Researcher: The target is a bacterial haloalkane dehalogenase: MNPRKVRSLTPMAAVFVHGNPETAAIWGPLVAVLGRDDVVLLSPPGFGAPLPDGFGATFTEYRDWLEAELEAIDGPIDLVGHDWGGGHVVNVVMHRPELVRSWATDVVGLFDPDYVWHDLAQVWQTPGAGEEAIDAMLGGDLTARTDLMVSLGIPADIGAAIAEHQNADMGRAILALYRSATQPAMAEAGRALESAAARPGLSLLATEDPYIGANDHRRRAADRAGARTEVLDGLGHWWMVEDPHRGAEALNRFWATLD

The starting nanobody, numbered sequentially along its chain, is: QLQLVESGGGLVQAGGSMRLSCAASGTINRYIMGWHRQAPGKQRELVARIQFILTEYDDSVKGRFTISRDNTKNTVYLQMNSLKVEDTAVYYCAAAKKSYNFRDVEPDYWGQGTQVTVSS

Structure prediction before any mutation:
């Protein structure tokens, strides 16, 4: 074999980080139509991956986890985060933008100083009530957990794949993560949001997403982060399963500008 | 424009049970779904609402009524047990888009209502 042919392999990676209460299965429809063959799917500890002993599952520990994962990947990285995976992406790019070529997320609004956690997050943040809510979400059998995923708008086959890996570790991780991110923690982290502008960024604005704050606050957070906004009109929080083609087109348009 | 159509109302004796259904014309997964009621001469009041795993009930119905939903059928239910004469009202299905404030959200869409009459 010619040594130069061995080195012709592309070192780039498109790295995807999903959120709560999902697993990497959420990306399936999007990846199928994306047209990239260099995709790496990362699962935050406790979310379809083991929760190691001694991992506190705090907002800062997930940032450190993602930085370590990115350091282990060769070549330029296009980093995509959804939900808490998006929170982890923004947190990394505010802290160590040099780890990526580009970044994209649907949740830049979490870092707006006027962001108020939605009611479900506030329940998780409340001792007693949070544990009861975890039991309601994860304590049933596979059918019950799948039905709850479908209630969020996730297709049944993907919801079942997610539900198979929903477990007690995920419940503990959810509570620890949301409790570490009680306001003003997100607003304080977001004071560094302009540092994310050191790398090209994309803000996916799914107009029907009820979890990420007002759409004008999401736009101003994207502006502070130096990110372009792509509007996914009529799509909700799980835009990647609702209309994977429009998600893929938005990402590919963005990446095409990065020559 | 979401359309909501209630069914299942009627006459029932006190102590009895009844199940109301609300069929939506489209996907309900993005909405806070709820039931409200209006007794003769009274203001419309919240009975129950649901968003994902979050539920809220009026104190007068806690332990007797259960709200549930089936997103594959775009349908919301109200199971009413141990009915009292005071539960007599027109029951309305409602949907609200906003989720930041689950408890104080005003509905964006309403059904036409179904009569529930509880006789002694």
């Amino acid at each position: 074999m010619n040594p130069r042919k061995v080195r012709s392999l592309t070192p780039m990676a498109a790295v995807f980080v999903h959120g709560n209460p999902e697993t990497a299965a959420i990306w399936g429809p999007l990846v199928a139509v994306l047209g990239r063959d260099d995709v790496v799917l990362l699962s935050p500890p406790g979310f379809g991956a083991p929760l190691p002993d001694g991992f506190g599952a705090t907002f800062t520990e997930y940032r450190d986890w993602l930085e370590a994962e990115l350091e282990a990947i060769d070549g330029p990285i296009d980093l995509v985060g959804h939900d808490w995976g998006g929170g982890h992406v923004v947190n990394v790019v505010m802290h160590r933008p040099e780890l990526v070529r580009s970044w994209a997320t649907d949740v830049v609004g979490l870092f707006d100083p006027d962001y108020v956690w939605h009611d479900l997050a506030q329940v998780w943040q409340t001792p007693g009530a949070g544990e009861e809510a975890i039991d309601a979400m994860l304590g049933g059998d596979l059918t019950a957990r799948t039905d709850l995923m479908v209630s969020l708008g996730i297709p049944a086959d993907i919801g079942a794949a997610i539900a198979e890996h929903q477990n007690a570790d995920m419940g503990r991780a959810i509570l620890a993560l949301y409790r570490s991110a009680t306001q003003p923690a997100m607003a304080e982290a977001g004071r560094a949001l302009e540092s994310a502008a050191a790398r090209p960024g994309l803000s996916l604005l799914a107009t029907e997403d009820p979890y990420i704050g007002a759409n004008d606050h999401r736009r101003r957070a994207a502006d502070r982060a130096g990110a372009r906004t792509e509007v996914l009109d009529g799509l909700g929080h799980w835009w990647m399963v609702e209309d994977p083609h429009r998600g893929a087109e938005a990402l590919n348009r963005f990446w095409a500008t990065l020559d | 424009q979401l359309q909501l159509v209630e069914s299942g109302g009627g006459l029932v004796q006190a102590g009895g049970s009844m199940r109301l259904s609300c069929a939506a014309s489209g996907t309900i997964n993005r909405y806070i779904m709820g039931w409200h009621r209006q007794a003769p001469g009274k203001q419309r009041e919240l009975v129950a609402r649901i968003q994902f795993i979050l539920t809220e009930y009026d104190d007068s119905v806690k332990g007797r009524f259960t709200i549930s939903r089936d997103n594959t059928k775009n349908t919301v239910y109200l199971q009413m047990n141990s009915l009292k004469v005071e539960d007599t009202a027109v029951y309305y299905c409602a949907a609200a888009k906003k989720s930041y404030n689950f408890r104080d959200v005003e509905p964006d869409y309403w059904g036409q209502g179904t009569q529930v009459t509880v006789s002694s």

Modeller: All structures and binding effects here are predicted by computation, not measured.

Researcher: What do Arg30His in the binder's CDR1 and Ser99Gln in CDR3 do?

Modeller: Together they are predicted to be harmful. Arg30 pairs its positive charge with target Glu242, lies against Glu208 and hydrogen-bonds to the Gly234 backbone, while binder Ser99 only grazes the surface. Shorter, mostly neutral histidine probably cannot replace arginine, but the variant has no reliable pose to confirm this.

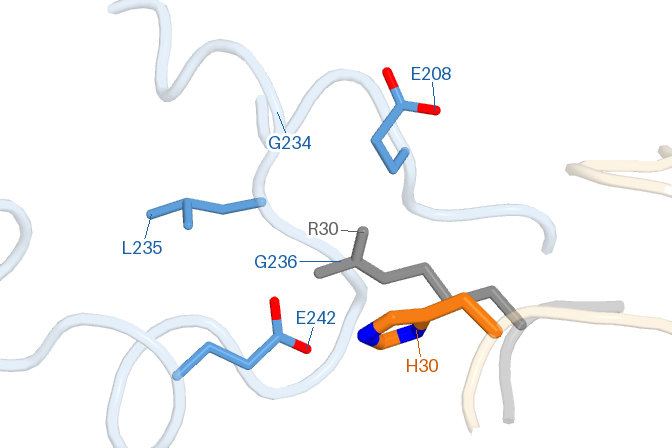
Arg30His near target Glu208, Gly234 and Glu242, with the old side chain gray, the new one orange and target residues blue. Dashes in these pictures mark polar contacts in a single prediction; a bond that most other predictions lack is treated as absent in the text.

Researcher: And Phe102Trp in CDR3?

Modeller: It is predicted to be harmless but no gain, so the parent stays. Both rings rest against target Asp119, and both residues hydrogen-bond to it. The larger ring finds no new partner.

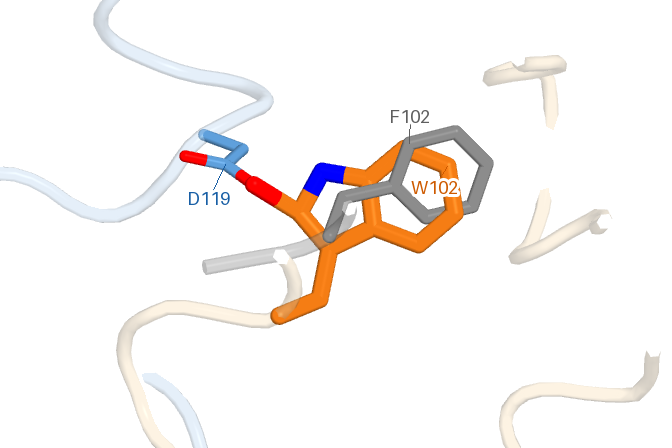
Phe102Trp beside target Asp119.

Researcher: What about Asn29Trp in CDR1?

Modeller: It is about level by the score and is not kept. Asparagine touches target Leu152 and Gly153, and tryptophan adds Ser151 and Glu242. Binder Tyr100 also gains a hydrogen bond to the backbone of target Val116. More contact need not improve predicted binding.

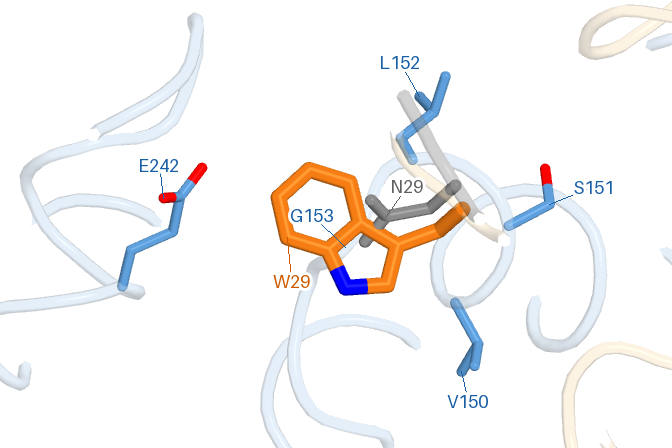
Asn29Trp near target Ser151, Leu152, Gly153 and Glu242.

Researcher: How about Asn29Leu and Arg30Ser, with Leu54Gly in CDR2 and Asn101Ser in CDR3?

Modeller: That variant is far inferior by the score, and its placement is uncertain. Serine cannot form Arg30's salt bridge, and glycine removes the side chain lying against target Asp119, Leu120 and Val123. Either loss could contribute.

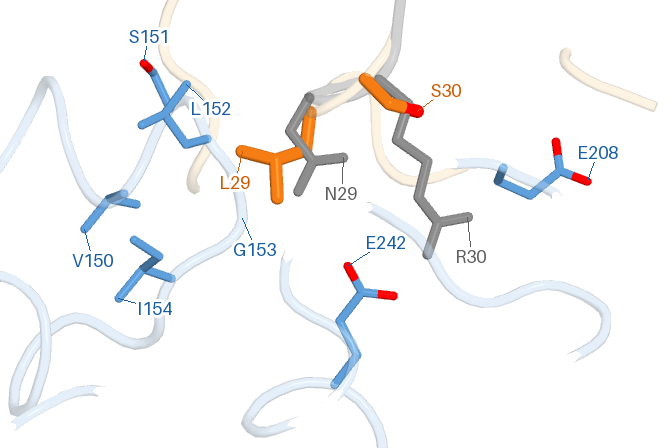
Arg30Ser and Asn29Leu, overlaid on the parent's pose, near target Leu152, Gly153 and Glu242.

Researcher: What happens with Asn29His, Phe52Leu, Ile53Phe and Tyr100Thr?

Modeller: They are predicted to be very harmful. In the parent, CDR2's Phe52 and Ile53 share a hydrophobic patch formed by target Leu120, Met137 and Leu148, while CDR3's Tyr100 hydrogen-bonds to the target backbone at Gly213 and Ala214. Moving the ring from 52 to 53 may spoil the fit, though no dependable pose emerges.

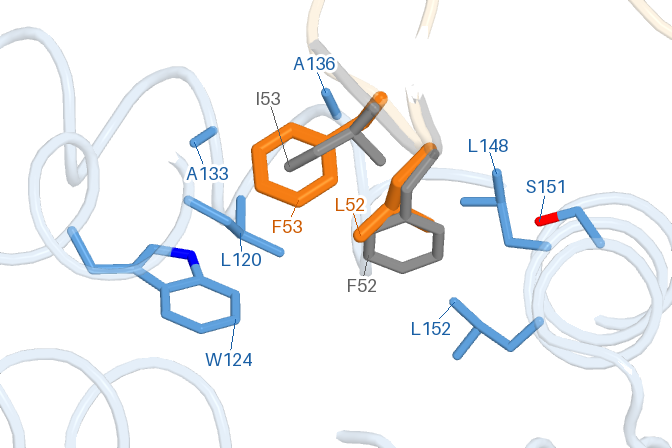
Phe52Leu and Ile53Phe, overlaid on the parent's pose, near target Leu120, Ala133 and Leu148.

Researcher: And Ile53Trp alone?

Modeller: It is inferior by the score. Isoleucine nestles among target Leu120, Ala133, Met137 and Leu148, whereas the variant cannot be placed with confidence. Tryptophan is hydrophobic too, so its bulk is the likelier problem.

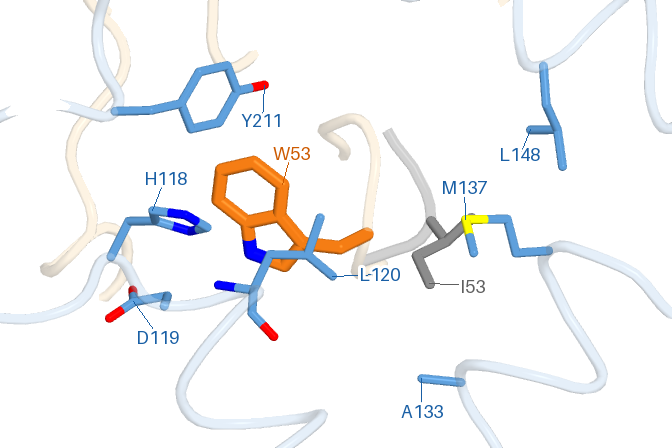
Ile53Trp, overlaid on the parent's pose, among target Leu120, Ala133, Met137 and Leu148.

Researcher: What of Ser99Asn, Tyr100Phe, Asn101Leu and Asp108Glu, all in CDR3?

Modeller: The set is predicted to be harmful, and leaves the pose unresolved. Phenylalanine lacks the hydroxyl that tyrosine can offer the target backbone, but its effect cannot be separated from the other changes, made at positions with little or no contact.

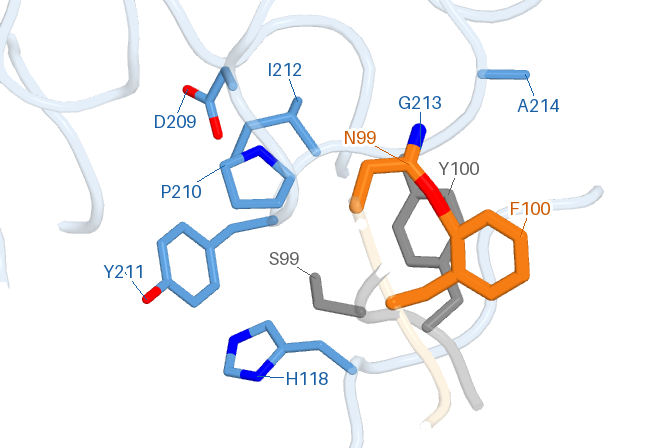
Tyr100Phe and Ser99Asn near target His118, Pro210, Gly213 and Ala214.

Researcher: And Lys97Arg with Tyr100Ser, in the same loop?

Modeller: This pair is predicted to be helpful, and the variant becomes the parent. Position 100 trades target Gly213 and Ala214 for contact with His118 and a backbone-to-backbone hydrogen bond with Asp119. A small side chain may let the main chain approach. Position 97 has no lasting contact either way, but could act indirectly. The gain comes although binder Arg30 leaves target Glu208, and binder Leu54 leaves target Asp119 and Val123.

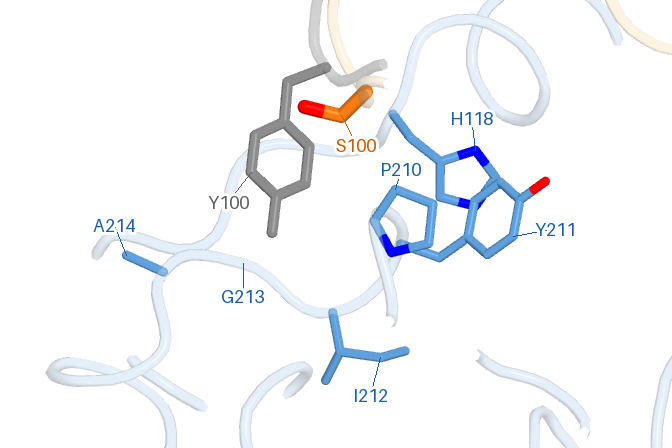
Tyr100Ser near target His118, Pro210, Gly213 and Ala214.

Researcher: How do Arg30Asn and CDR3's Lys98Trp fare on that parent?

Modeller: By the score, they are far inferior. Asparagine has no charge to pair with target Glu242, and tryptophan adds bulk where lysine only brushes target Ser151, Leu152 and Pro210. Without a trustworthy pose, both remain suspects.

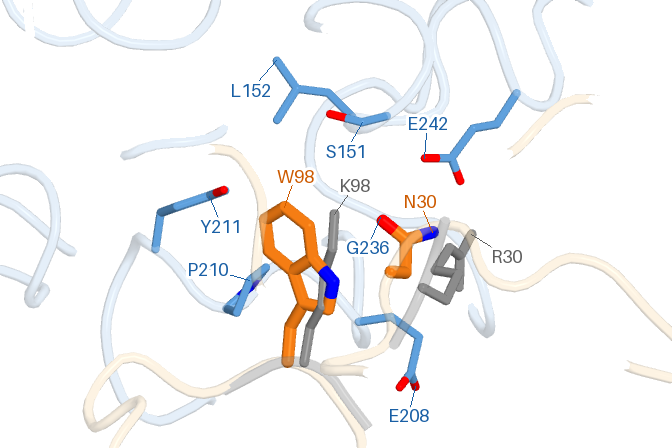
Arg30Asn and Lys98Trp near target Leu152, Pro210 and Glu242.

Researcher: What about Asn101Ser by itself?

Modeller: It is superior by the score and is carried forward. Both residues merely skim target Asp119, so the contacts do not explain why. The same change appears in an earlier losing combination, which shows how a group can hide a useful member.

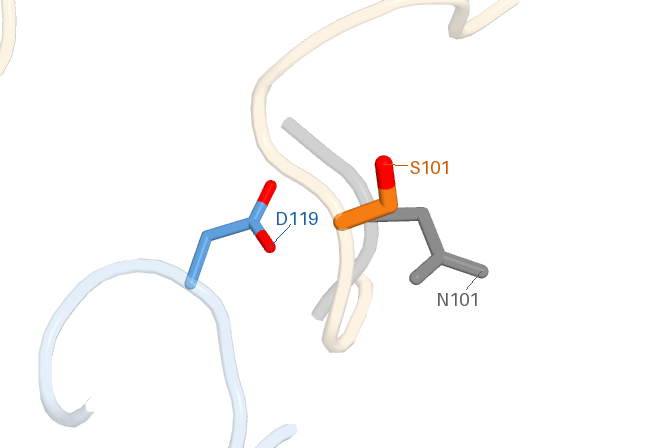
Asn101Ser beside target Asp119.

Researcher: And Ser100Asn with Phe102Tyr?

Modeller: That is predicted to be very harmful. Position 100 shifts from target His118 and Asp119 back to Gly213 and Ala214, while position 102 loses its backbone hydrogen bond to Asp119. Binder framework residue Arg69 also loses a hydrogen bond to target Ser151. The loop's retreat from Asp119 plausibly explains much of the cost.

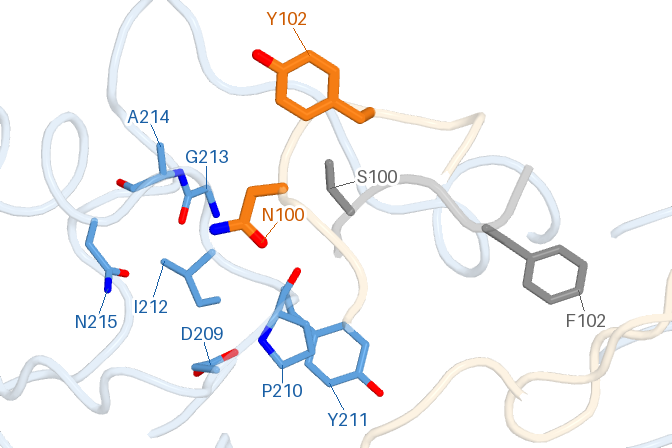
Ser100Asn and Phe102Tyr near target Gly213 and Ala214, with the parent overlaid on the new pose.

Researcher: What do Phe52Gly and Glu56Asp in CDR2 do alongside Lys98Ala and Ser100Phe?

Modeller: The result is far inferior by the score, with no convincing placement. Glycine removes the ring from the hydrophobic patch, alanine shortens the side chain now resting on target Pro210, and phenylalanine restores bulk at 100. Any of these could matter, while Glu56 has no steady contact to lose.

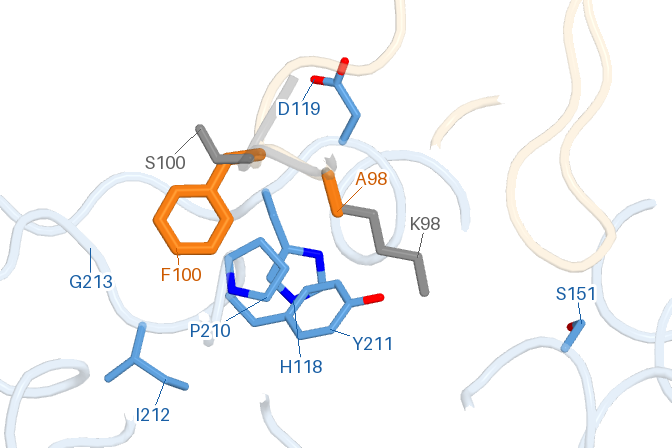
Ser100Phe and Lys98Ala, overlaid on the parent's pose, near target His118, Asp119 and Pro210.

Researcher: How about Ser99Gly?

Modeller: It is predicted to be very harmful. Position 99 still grazes target Pro210, but neighbouring binder Ser100 loses both target His118 and the backbone bond to Asp119. Glycine's flexibility may loosen the loop, so a residue with little contact can still matter.

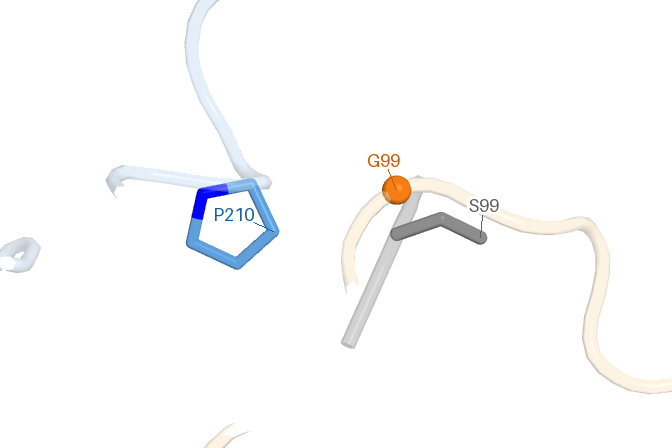
Ser99Gly beside target Pro210.

Researcher: And Asn29Thr, Ile53Trp, Leu54Ile and Ser99Ile?

Modeller: They make a variant far inferior by the score, whose contacts cannot be assigned reliably. Ile53Trp is already unfavorable alone on the starting design. The others may add to that by disturbing position 29 against target Gly153, position 54 against target Leu120, or the shape of CDR3.

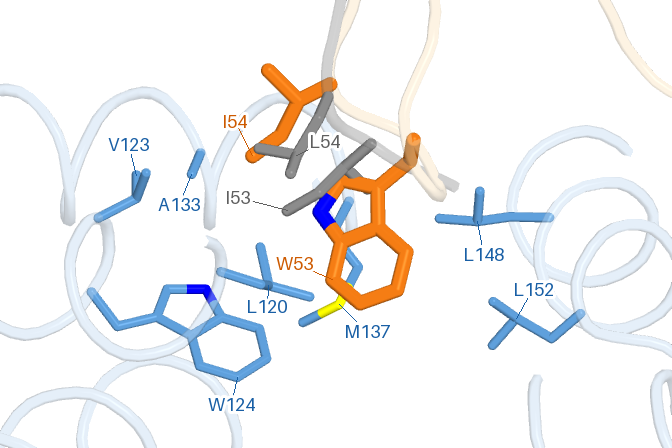
Ile53Trp and Leu54Ile near target Leu120, Val123, Met137 and Leu148.

Researcher: What about Gln51Asp, Phe52Tyr and Glu56Asp in CDR2, plus Ser99Thr?

Modeller: The combination is predicted to be helpful and gives the new parent. Tyr52 keeps an aromatic ring against target Leu120, Met137, Leu148 and Leu152, though no longer Met149. Position 51 loses a faint contact with target Tyr211, 56 still has no steady partner, and Thr99 skims target Pro210 as serine does. These contacts neither explain the gain nor single out a change.

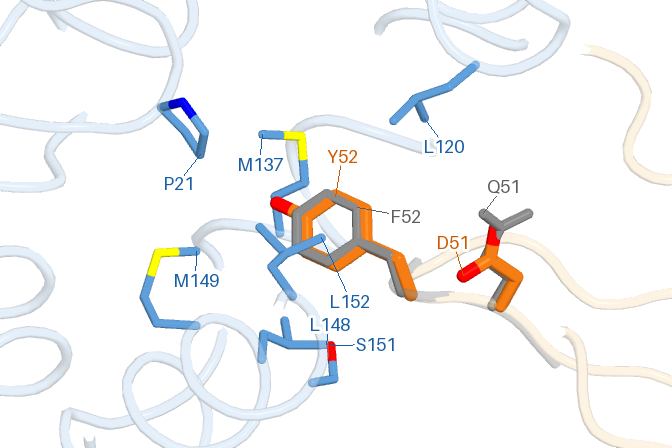
Phe52Tyr and Gln51Asp near target Leu120, Met137, Leu148 and Leu152.

Researcher: And Arg30His with Phe102Leu?

Modeller: That pair is far inferior by the score. Histidine loses the salt bridge to target Glu242 and the bond to the Gly234 backbone, only brushing Gly236 and Glu242. Leucine keeps its backbone bond to target Asp119 but no longer rests against it. New contacts with Asp119 from binder Leu54 and Ser101 do not compensate. The lost charge is a likely cause, though it is not isolated.

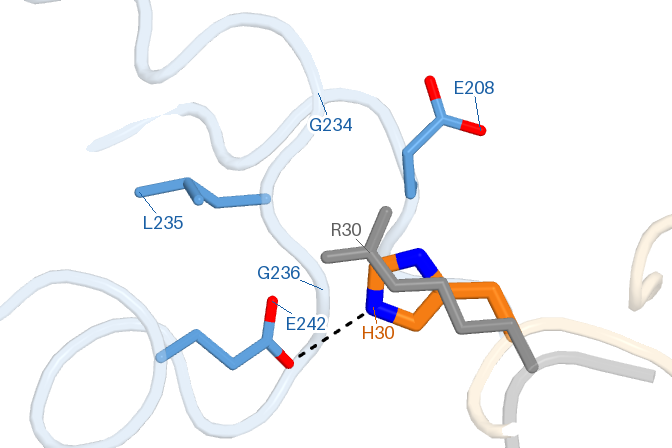
Arg30His near target Gly234, Gly236 and Glu242.

Researcher: Which design is best overall?

Modeller: The one carrying Gln51Asp, Phe52Tyr, Glu56Asp, Lys97Arg, Ser99Thr, Tyr100Ser and Asn101Ser. It is far superior to the start by the score, and its interface is predicted with confidence.

Its sequence is: QLQLVESGGGLVQAGGSMRLSCAASGTINRYIMGWHRQAPGKQRELVARIDYILTDYDDSVKGRFTISRDNTKNTVYLQMNSLKVEDTAVYYCAAARKTSSFRDVEPDYWGQGTQVTVSS

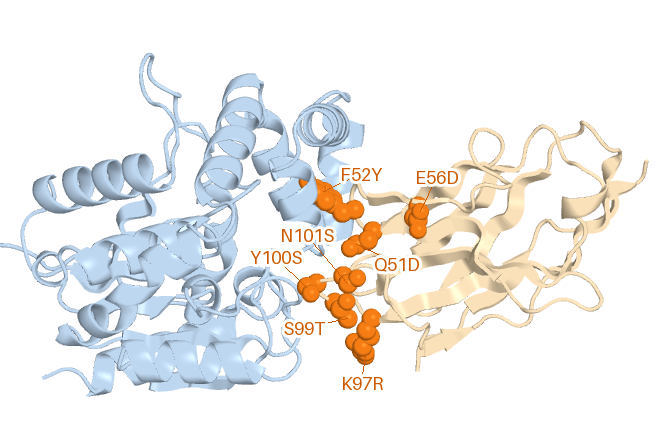
The final complex, with the target pale blue, the binder pale orange and side chains that differ from the start as orange spheres.

Researcher: What does this target want from a binder?

Modeller: The predictions favor arginine at binder position 30, reaching target Glu242 and the Gly234 backbone. Over the hydrophobic patch around target Leu120, Met137 and Leu148, they favor phenylalanine or tyrosine at 52 and isoleucine at 53, with Leu54 alongside. In CDR3 they favor Lys98 against target Pro210, serine or threonine at 99, serines at 100 and 101, and phenylalanine at 102, with the backbones of 100 and 102 bonding to target Asp119.

They argue against tryptophan at 53 and glycine at 99. Replacing Arg30 or removing the ring at 52 also looks unfavorable, though that evidence comes only from combined changes. Tryptophan at 29 or 102 is tolerated in the starting design but brings no predicted benefit.